# Tuning a minibinder against a nucleotidyltransferase domain

An isoleucine juts from a helix of the target, a polymerase beta nucleotidyltransferase domain-containing protein from Pseudomonadota. It shares the binding site with a leucine, two tryptophans and several acidic loop residues. A 91-residue minibinder meets this surface mainly through its second and third helices.

Target sequence: MNIEDMKNAVAKWAVTEPIIRKAYVFGSRVRGTHKPNSDLDVAVEIYTLLGDENPLTTWICEAQRLKASIAGIVPMIIDLYWYGGAIETPCVHAGLQDGNIMVFDAEAALPT

Starting binder: QKKEELRYEYYYKFIEALEKLLEGSNPKFPRYFKAFKKAFYSRRAKFKSNEEFFELVEDFLKLLKKNFKVDEEQEKKFEKIEKFIEEMKKQ

Folding the sequences together gives this model.
């Protein structure tokens, strides 16, 4: 599976999940340092669901469901990360800074 | 019925014991544990089995490790907790 196929598969998944604001691929497969059997690292920014005070709570509640959902659509082993910004998720932030490709932005499709 | 009530009391006590065991590991952990308790109390994670609860705990520990570095002593604590959770999931 090449990088374009991976991008398209993750974007196809993200479209099916209303709580996803943005999705990125990153890690060794994006940097080109991966092994043939490496996971695909995926980071997501999410909206806060009604009744939750912040997206961290929403992620804790929804992470298992989201992991099952992406595994049903993307034909690779996915390591799925919540990205909450540099302060909340500093190591994921550093991983994204090392190299990422944004594959989905829910707000980019909205009319202005 | 009475066994389920004791199981939920156990889950809550386990979360608090976990927080205490990992206190001082990283200054961001209290914030994350507060959110974890809120997720648990929201009842959205209604647990059919101990395995479902321990999978949530395992995911939460992975969330902490994905974002925060800890010293060697604390890493050993994570390893022991993860092994305990693996055993509890088999029961």
């Amino acid at each position: 599976m090449n990088i374009e196929d991976m991008k398209n598969a993750v974007a196809k998944w993200a479209v099916t999940e209303p709580i996803i604001r943005k999705a990125y691929v990153f890690g060794s497969r994006v940097r080109g340092t991966h092994k043939p059997n490496s996971d695909l690292d995926v980071a997501v920014e999410i909206y806060t669901l009604l009744g939750d005070e912040n997206p961290l709570t929403t992620w804790i509640c929804e992470a298992q469901r989201l992991k099952a959902s992406i595994a049903g659509i993307v034909p690779m082993i996915i390591d799925l990360y919540w990205y909450g910004g540099a302060i909340e998720t500093p190591c994921v932030h550093a991983g994204l800074q090392d190299g990422n490709i944004m594959v989905f932005d829910a707000e980019a499709a909205l009319p202005t | 019925q009475k066994k389920e009530e004791l199981r939920y009391e156990y889950y809550y006590k386990f979360i608090e014991a976990l927080e205490k065991l990992l206190e001082g590991s990283n200054p961001k952990f209290p914030r994350y544990f507060k959110a974890f308790k809120k997720a648990f109390y929201s009842r959205r994670a209604k647990f059919k089995s101990n395995e479902e609860f321990f999978e949530l705990v395992e995911d939460f520990l992975k969330l902490l490790k994905k974002n925060f570095k800890v010293d060697e002593e604390q890493e050993k604590k994570f390893e022991k907790i993860e092994k305990f959770i693996e055993e509890m999931k088999k029961q």

All structures and binding effects here come from computation, and none is measured. Each variant carries substitutions in the binder and is compared with the baseline, the best design up to that point.

Variant 1. Q: Binder Leu56, in helix 3, only grazes target Ile60 and Gln64. True or false: p.Leu56Phe is predicted to favor binding. A: True, and the variant becomes the baseline. Phe56 rests against target Ile60, so the larger ring probably fills space that leucine leaves open.

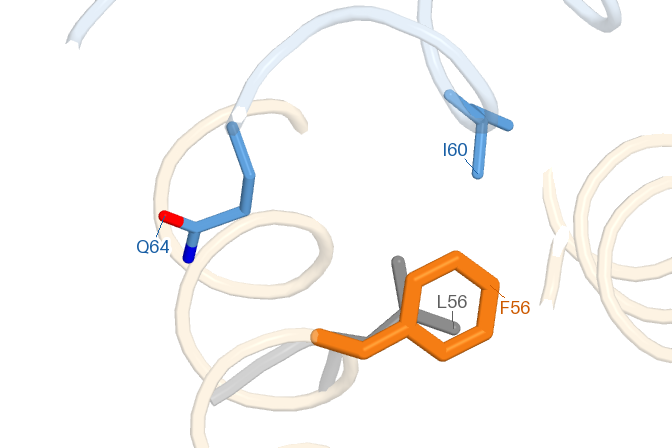
The p.Leu56Phe site, with the old side chain in gray, the new one in orange, and target Ile60 and Gln64 in blue. The close-ups each come from a single predicted structure, whose polar contacts are dashed; the text follows the consensus of the predictions, so the two can differ.

Variant 2. Q: Binder Tyr11, in helix 1, has no stable target contact, while Ala39, in helix 2, touches target Ile60. Is p.Tyr11Lys + p.Ala39Ile expected to enhance or reduce affinity? A: It is expected to reduce it greatly. Lys11 makes no stable contact either, and Ile39 meets target Thr57, Ile60 and Cys61, but binder Leu63 loses target Ile60 and hydrogen bonds shift elsewhere. Crowding at position 39 or a disturbed fold could be responsible; the two substitutions cannot be separated.

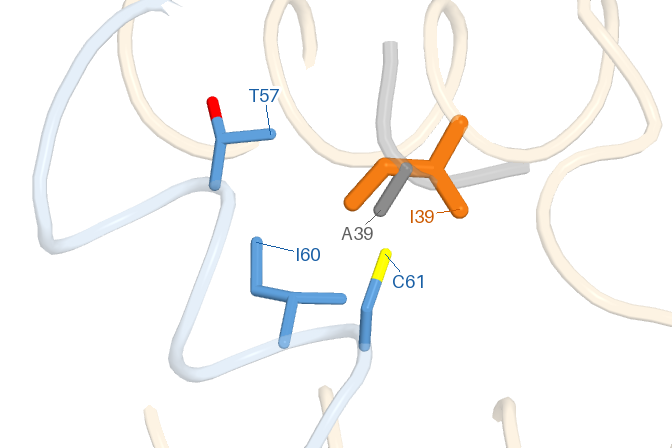
The p.Ala39Ile site with target Thr57, Ile60 and Cys61.

Variant 3. Q: Binder Tyr32, in helix 2, lies against target Leu56 and hydrogen-bonds to the backbone of target Glu88. What happens to predicted binding with p.Tyr32Asn? A: It goes down sharply. Asn32 still reaches target Leu56 but lacks the hydrogen bond, and binder Leu63 slips off target Ile60. A small polar amide is probably a poor replacement for a ring over this hydrophobic surface.

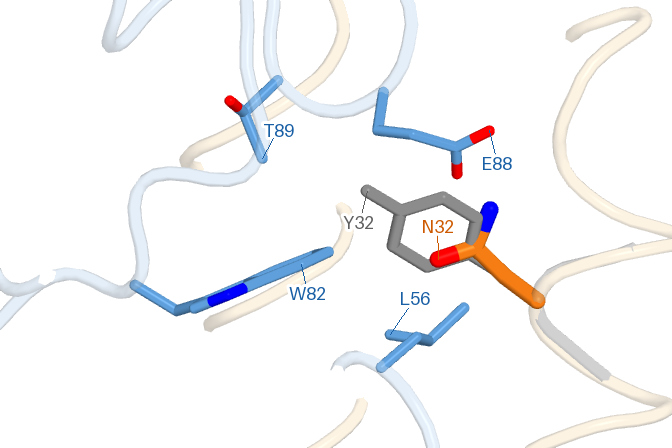
The p.Tyr32Asn site with target Leu56, Trp82, Glu88 and Thr89.

Variant 4. Q: Binder Leu63, in helix 3, contacts target Trp59 and Ile60, and binder loop residue Phe68 covers target Pro90. Would p.Leu63Ala + p.Phe68Tyr be predicted to bind better or worse than the baseline? A: Far worse. The binder cannot be placed reliably, so its new contacts are unknown. Removing much of a central hydrophobic side chain is a plausible cause, though the tyrosine may contribute.

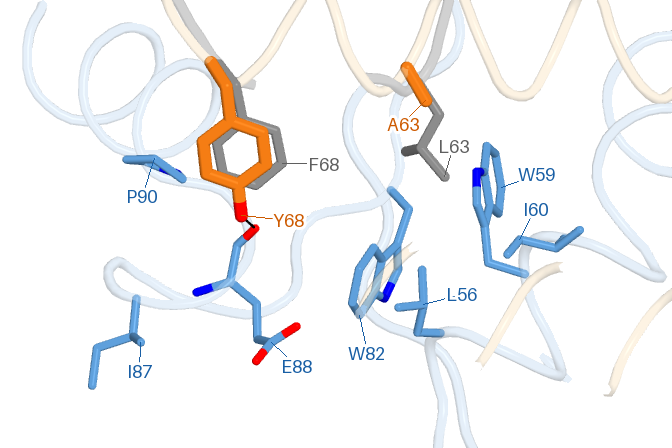
The p.Leu63Ala + p.Phe68Tyr sites with target residues including Trp59, Ile60, Trp82 and Pro90.

Variant 5. Q: Binder Asn67, in helix 3, touches target Thr89 and hydrogen-bonds to the backbone of target Val92. Choose one label for the predicted effect of p.Asn67Ser: beneficial, detrimental or neutral. A: Beneficial, and it is carried forward. Ser67 stays on Thr89 and trades the Val92 bond for one between its own backbone and that of target Cys91. Binder Tyr32 also gains target Trp82, and binder Phe68 gains target Glu88. The Cys91 bond appears in variants 2 and 3 too, so a closer fit around the smaller side chain seems the better explanation.

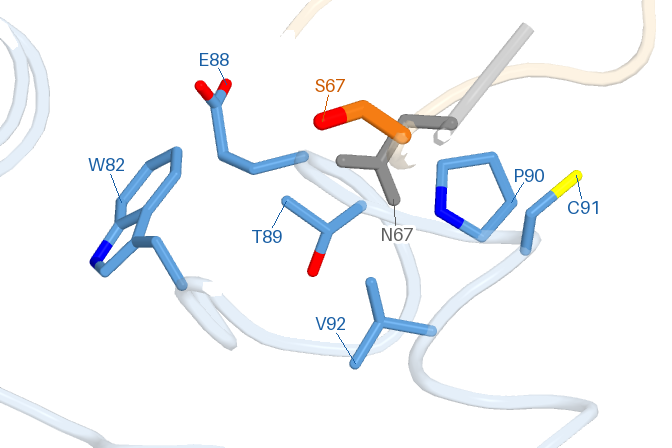
The p.Asn67Ser site with target residues including Thr89, Cys91 and Val92.

Variant 6. Q: Binder Ala35, in helix 2, sits against target Leu56 and Thr57. True or false: p.Ala35Val is predicted to favor binding. A: False; modelled binding is about the same, and alanine stays. Val35 touches the same pair, while binder Tyr32 loses target Trp82 and binder Ala39 loses target Ile60. The extra bulk seems to fit without adding anything.

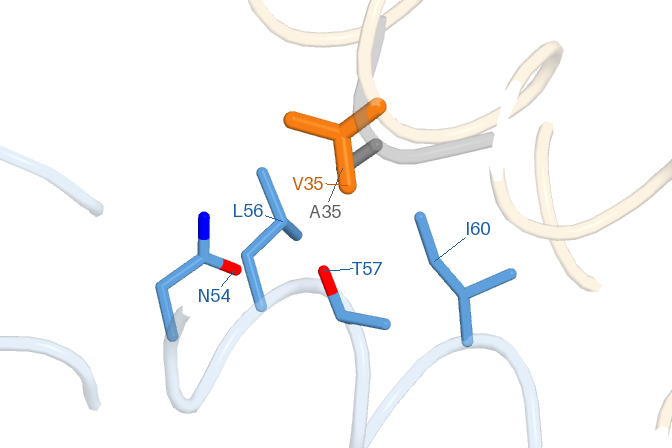
The p.Ala35Val site with target Asn54, Leu56, Thr57 and Ile60.

Variant 7. Q: Binder Phe36, in helix 2, presses on target Ile60, and binder Leu63 on target Trp59 and Ile60. Is p.Phe36Leu + p.Leu63Gln expected to enhance or reduce affinity? A: A large reduction is expected. Leu36 keeps Ile60, whereas Gln63 leaves it, touching target Trp59 and Trp82 and hydrogen-bonding to the former and to the latter's backbone. Other binder residues lose contacts with target Thr57, Gln64 and Trp82. The new bonds may not repay the cost of burying an amide, but the missing ring at position 36 could also matter.

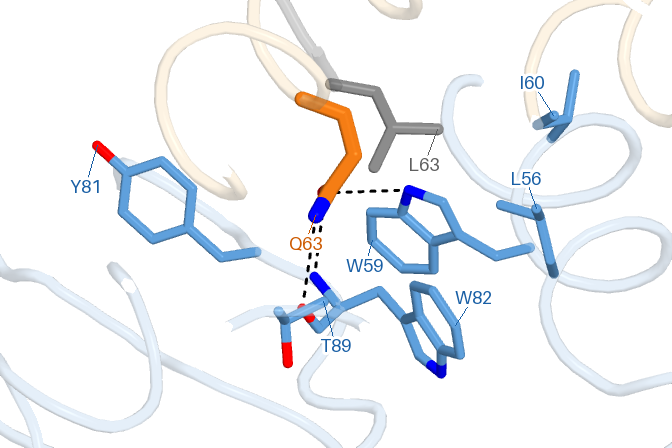
The p.Leu63Gln site with target residues including Trp59, Ile60 and Trp82.

Variant 8. Q: Binder Tyr32 now contacts target Leu56 and Trp82 as well as bonding to the Glu88 backbone. What happens to predicted binding with p.Tyr32Phe? A: It stays roughly put, as does the baseline. Phe32 keeps both hydrophobic partners without the hydrogen bond, and binder Ala35 loses target Thr57. Set beside variant 3, this suggests that the ring matters much more than its hydroxyl.

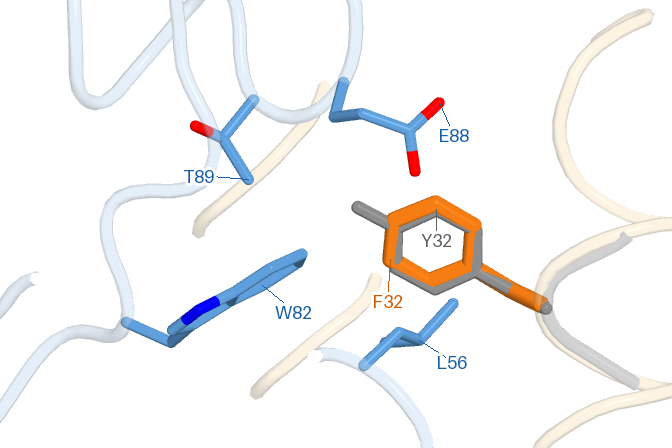
The p.Tyr32Phe site with target Leu56, Trp82, Glu88 and Thr89.

Variant 9. Q: Binder Phe68 leans on target Glu88 and Pro90. Would p.Phe68His be predicted to bind better or worse than the baseline? A: Neither; it is about the same and is not kept. His68 still covers Pro90 and hydrogen-bonds to the Glu88 backbone, while binder Ala35 loses target Thr57. Either flat ring appears to suit the proline.

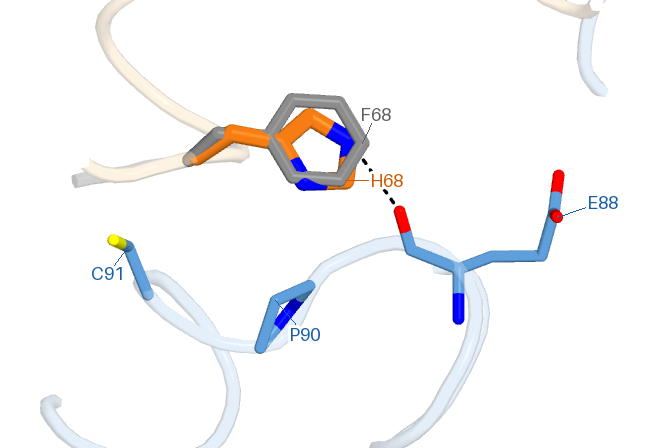
The p.Phe68His site with target Glu88, Pro90 and Cys91.

Variant 10. Q: Binder Arg44, in a loop, forms salt bridges with target Asp52 and Glu62 and touches Cys61. Is the predicted effect of p.Arg44His beneficial, detrimental or neutral? A: Neutral, so arginine remains. His44 has no lasting contact with the target. The salt bridges may be worth little because water solvates the separated charges nearly as well.

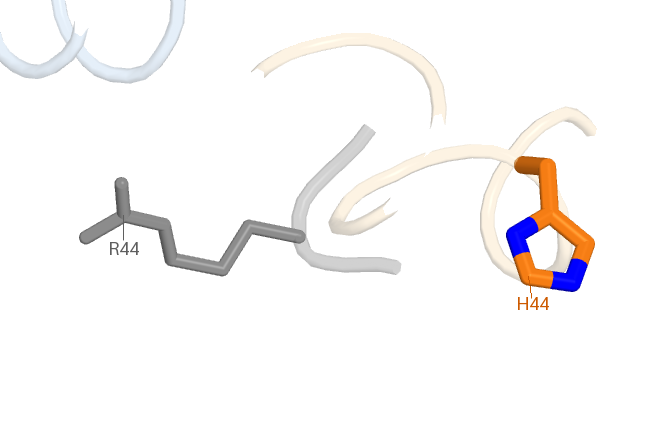
The p.Arg44His site, with the old binder laid onto the new pose and no target residue near enough to draw.

Variant 11. Q: Binder Leu63 nestles against target Trp59 and Ile60. True or false: p.Leu63Phe is predicted to favor binding. A: False; it is predicted to disfavor binding strongly. Phe63 adds target Leu56 and Trp82 to its partners, but binder Tyr32 loses Trp82, binder Ala35 loses target Thr57, and binder Asp59 loses its hydrogen bond to target Gln64. The ring probably acts as a wedge, gaining contacts at the expense of its neighbors.

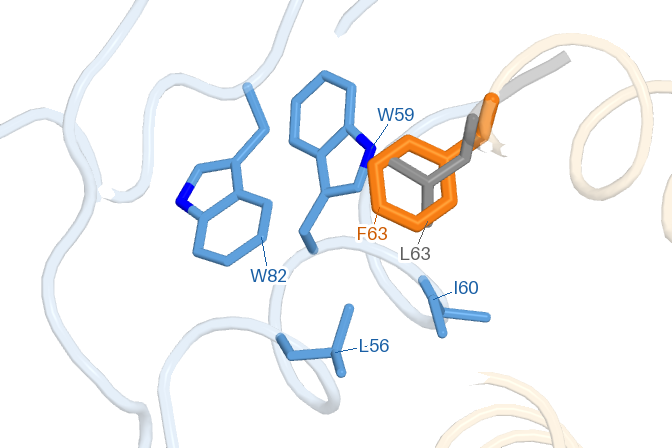
The p.Leu63Phe site with target Leu56, Trp59, Ile60 and Trp82.

Variant 12. Q: Binder Ala35 faces target Leu56 and Thr57. Is p.Ala35Leu expected to enhance or reduce affinity? A: It is expected to reduce it. Leu35 retains only target Leu56, while binder Tyr32 and Leu63 lose target Trp82 and Ile60, respectively. A space that accepts valine seems too tight for leucine.

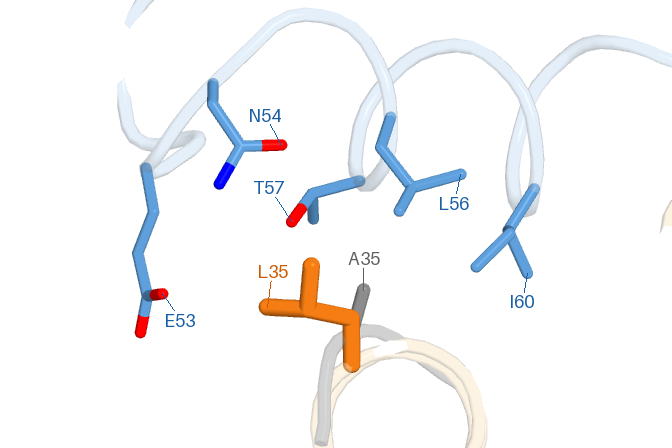
The p.Ala35Leu site with target residues including Leu56, Thr57 and Ile60.

Variant 13. Q: Binder Lys38, in helix 2, lies along target Glu53 and forms a salt bridge with it. What happens to predicted binding with p.Lys38Asn? A: It hardly moves, and lysine stays. Asn38 touches Glu53 and hydrogen-bonds to it, so a neutral polar partner apparently serves as well as a charged one.

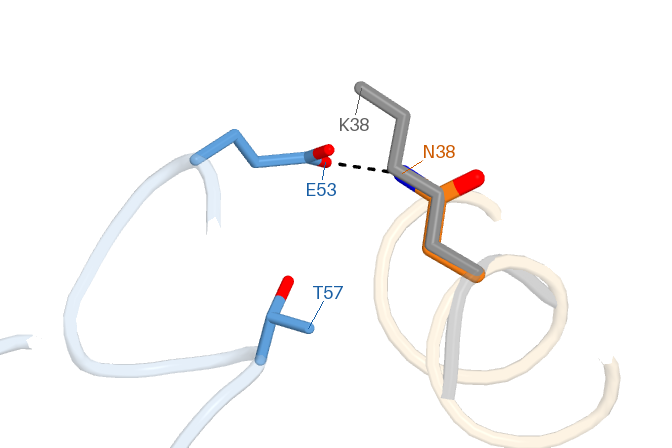
The p.Lys38Asn site with target Glu53 and Thr57.

Variant 14. Q: Binder Gln1, at the N-terminus, has no stable target contact. Binder Asp59, in helix 3, touches and hydrogen-bonds to target Gln64 and forms a salt bridge with target Lys67. Would p.Gln1Asn + p.Asp59Ser be predicted to bind better or worse than the baseline? A: Better, and both substitutions join the baseline. Asn1 makes no stable contact, and Ser59 simply rests on Gln64. Binder Ala35 and Phe68 lose target Thr57 and Glu88, respectively. These contacts do not explain the gain. Serine may cost less to desolvate than aspartate, but neither substitution is tested alone.

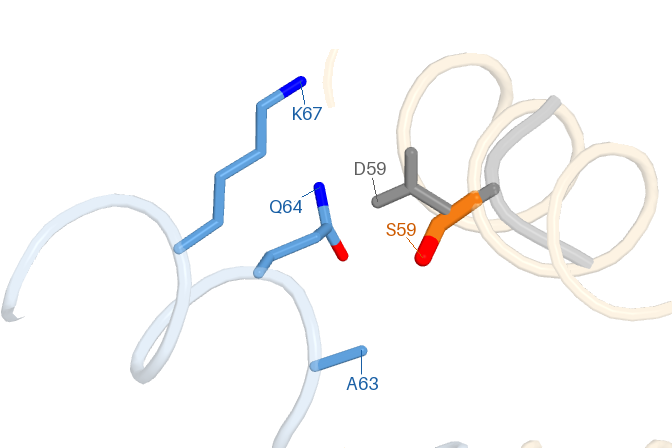
The p.Asp59Ser site with target Ala63, Gln64 and Lys67.

Variant 15. Q: Binder Tyr11 makes no persistent contact with the target. Choose one label for the predicted effect of p.Tyr11Ala: beneficial, detrimental or neutral. A: Detrimental. Ala11 makes none either, yet binder Arg44 loses target Asp52, Cys61 and Glu62. Variant 10 gives up those contacts without penalty, so their loss may be only a symptom, with tyrosine perhaps supporting the binder's own fold.

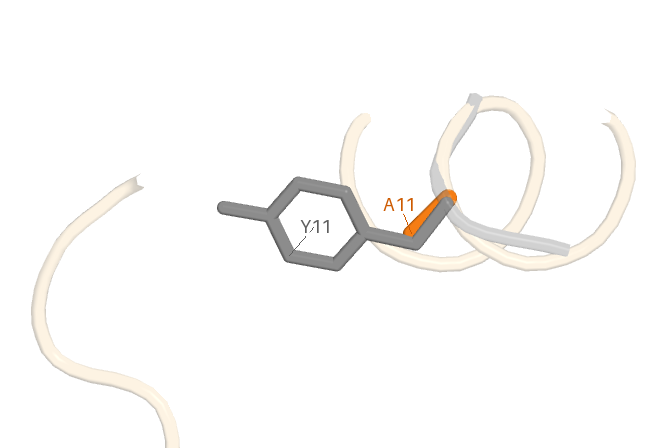
The p.Tyr11Ala site, with no target residue near enough to draw.

Variant 16. Q: Binder Lys69, in a loop, just brushes target Cys91. True or false: p.Lys69Gln is predicted to favor binding. A: False; modelled binding is essentially unaffected, and the baseline stands. Gln69 touches Cys91 just as lightly, which suggests that the charge matters little at this edge.

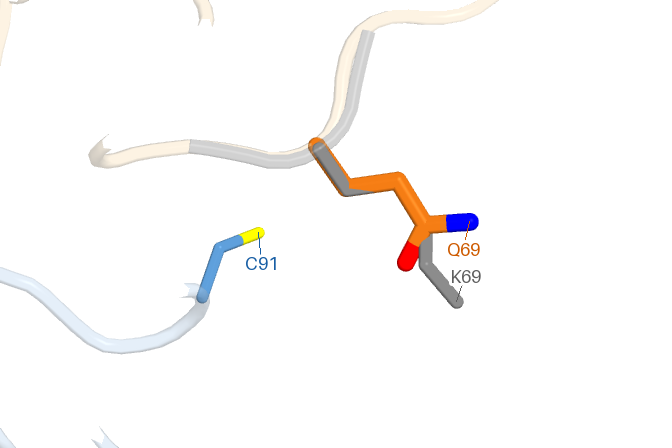
The p.Lys69Gln site with target Cys91.

Variant 17. Q: Binder Arg44 pairs with target Asp52 and Glu62 and touches Cys61, while binder Ser67 contacts target Thr89 and the Cys91 backbone. Is p.Arg44Ile + p.Ser67Phe expected to enhance or reduce affinity? A: It is expected to reduce it severely, and no reliable arrangement of the complex emerges. Since position 44 tolerates histidine, a bulky ring colliding with the target at position 67 is the likelier cause, though this pair cannot prove it.

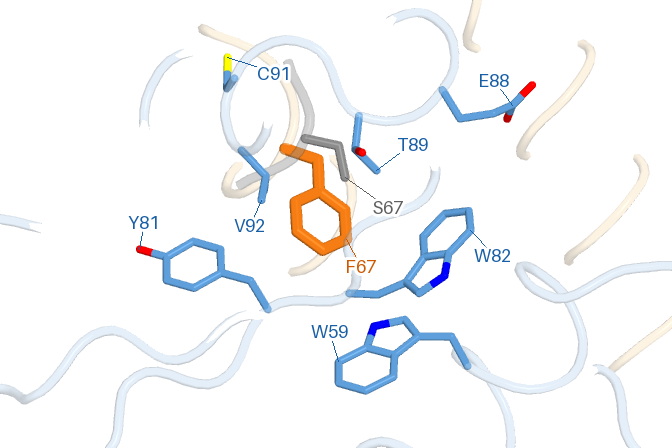
The p.Ser67Phe site with target residues including Trp82, Thr89, Cys91 and Val92.

The best design overall is variant 14, which carries p.Gln1Asn + p.Leu56Phe + p.Asp59Ser + p.Asn67Ser. It is predicted to bind far better than the starting design, and its interface is modelled with confidence.

Final binder: NKKEELRYEYYYKFIEALEKLLEGSNPKFPRYFKAFKKAFYSRRAKFKSNEEFFEFVESFLKLLKKSFKVDEEQEKKFEKIEKFIEEMKKQ

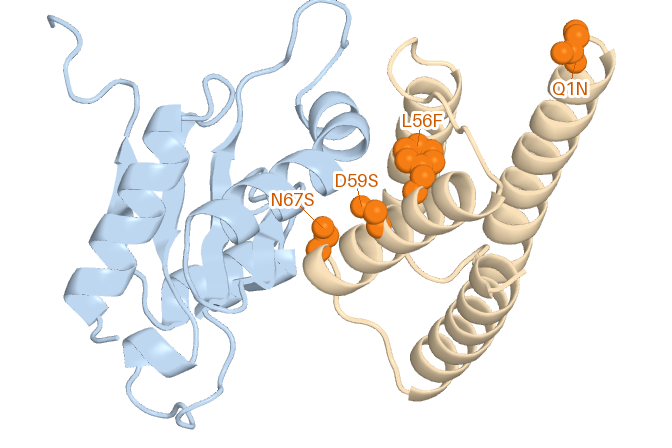
The whole final complex, with the target in pale blue, the binder in pale orange and the side chains that differ from the start as orange spheres.

Against this target, the predictions favor a closely fitted hydrophobic core. Binder Phe36, Ala39, Phe56, Phe60 and Leu63 surround target Ile60, and phenylalanine does better than leucine at binder position 56. Leucine is the best residue tried at binder position 63, where it also meets target Trp59 and Trp82. Binder position 32 calls for an aromatic ring against target Leu56 and Trp82, with the hydroxyl optional.

Around that core, the predictions favor small binder side chains: alanine or valine at 35, serine at 67 and possibly serine at 59. Phenylalanine and histidine both serve at binder position 68, over target Pro90. The charged binder positions 38, 44 and 69 each tolerate the polar replacement tried alone.

The predictions argue against extra bulk in tight places, such as binder Leu35 or Phe63, and against stripping the ring from binder Tyr32 or even Tyr11, which has no stable target contact. More contacts at one residue are no guarantee of better predicted binding, especially when its neighbors lose theirs.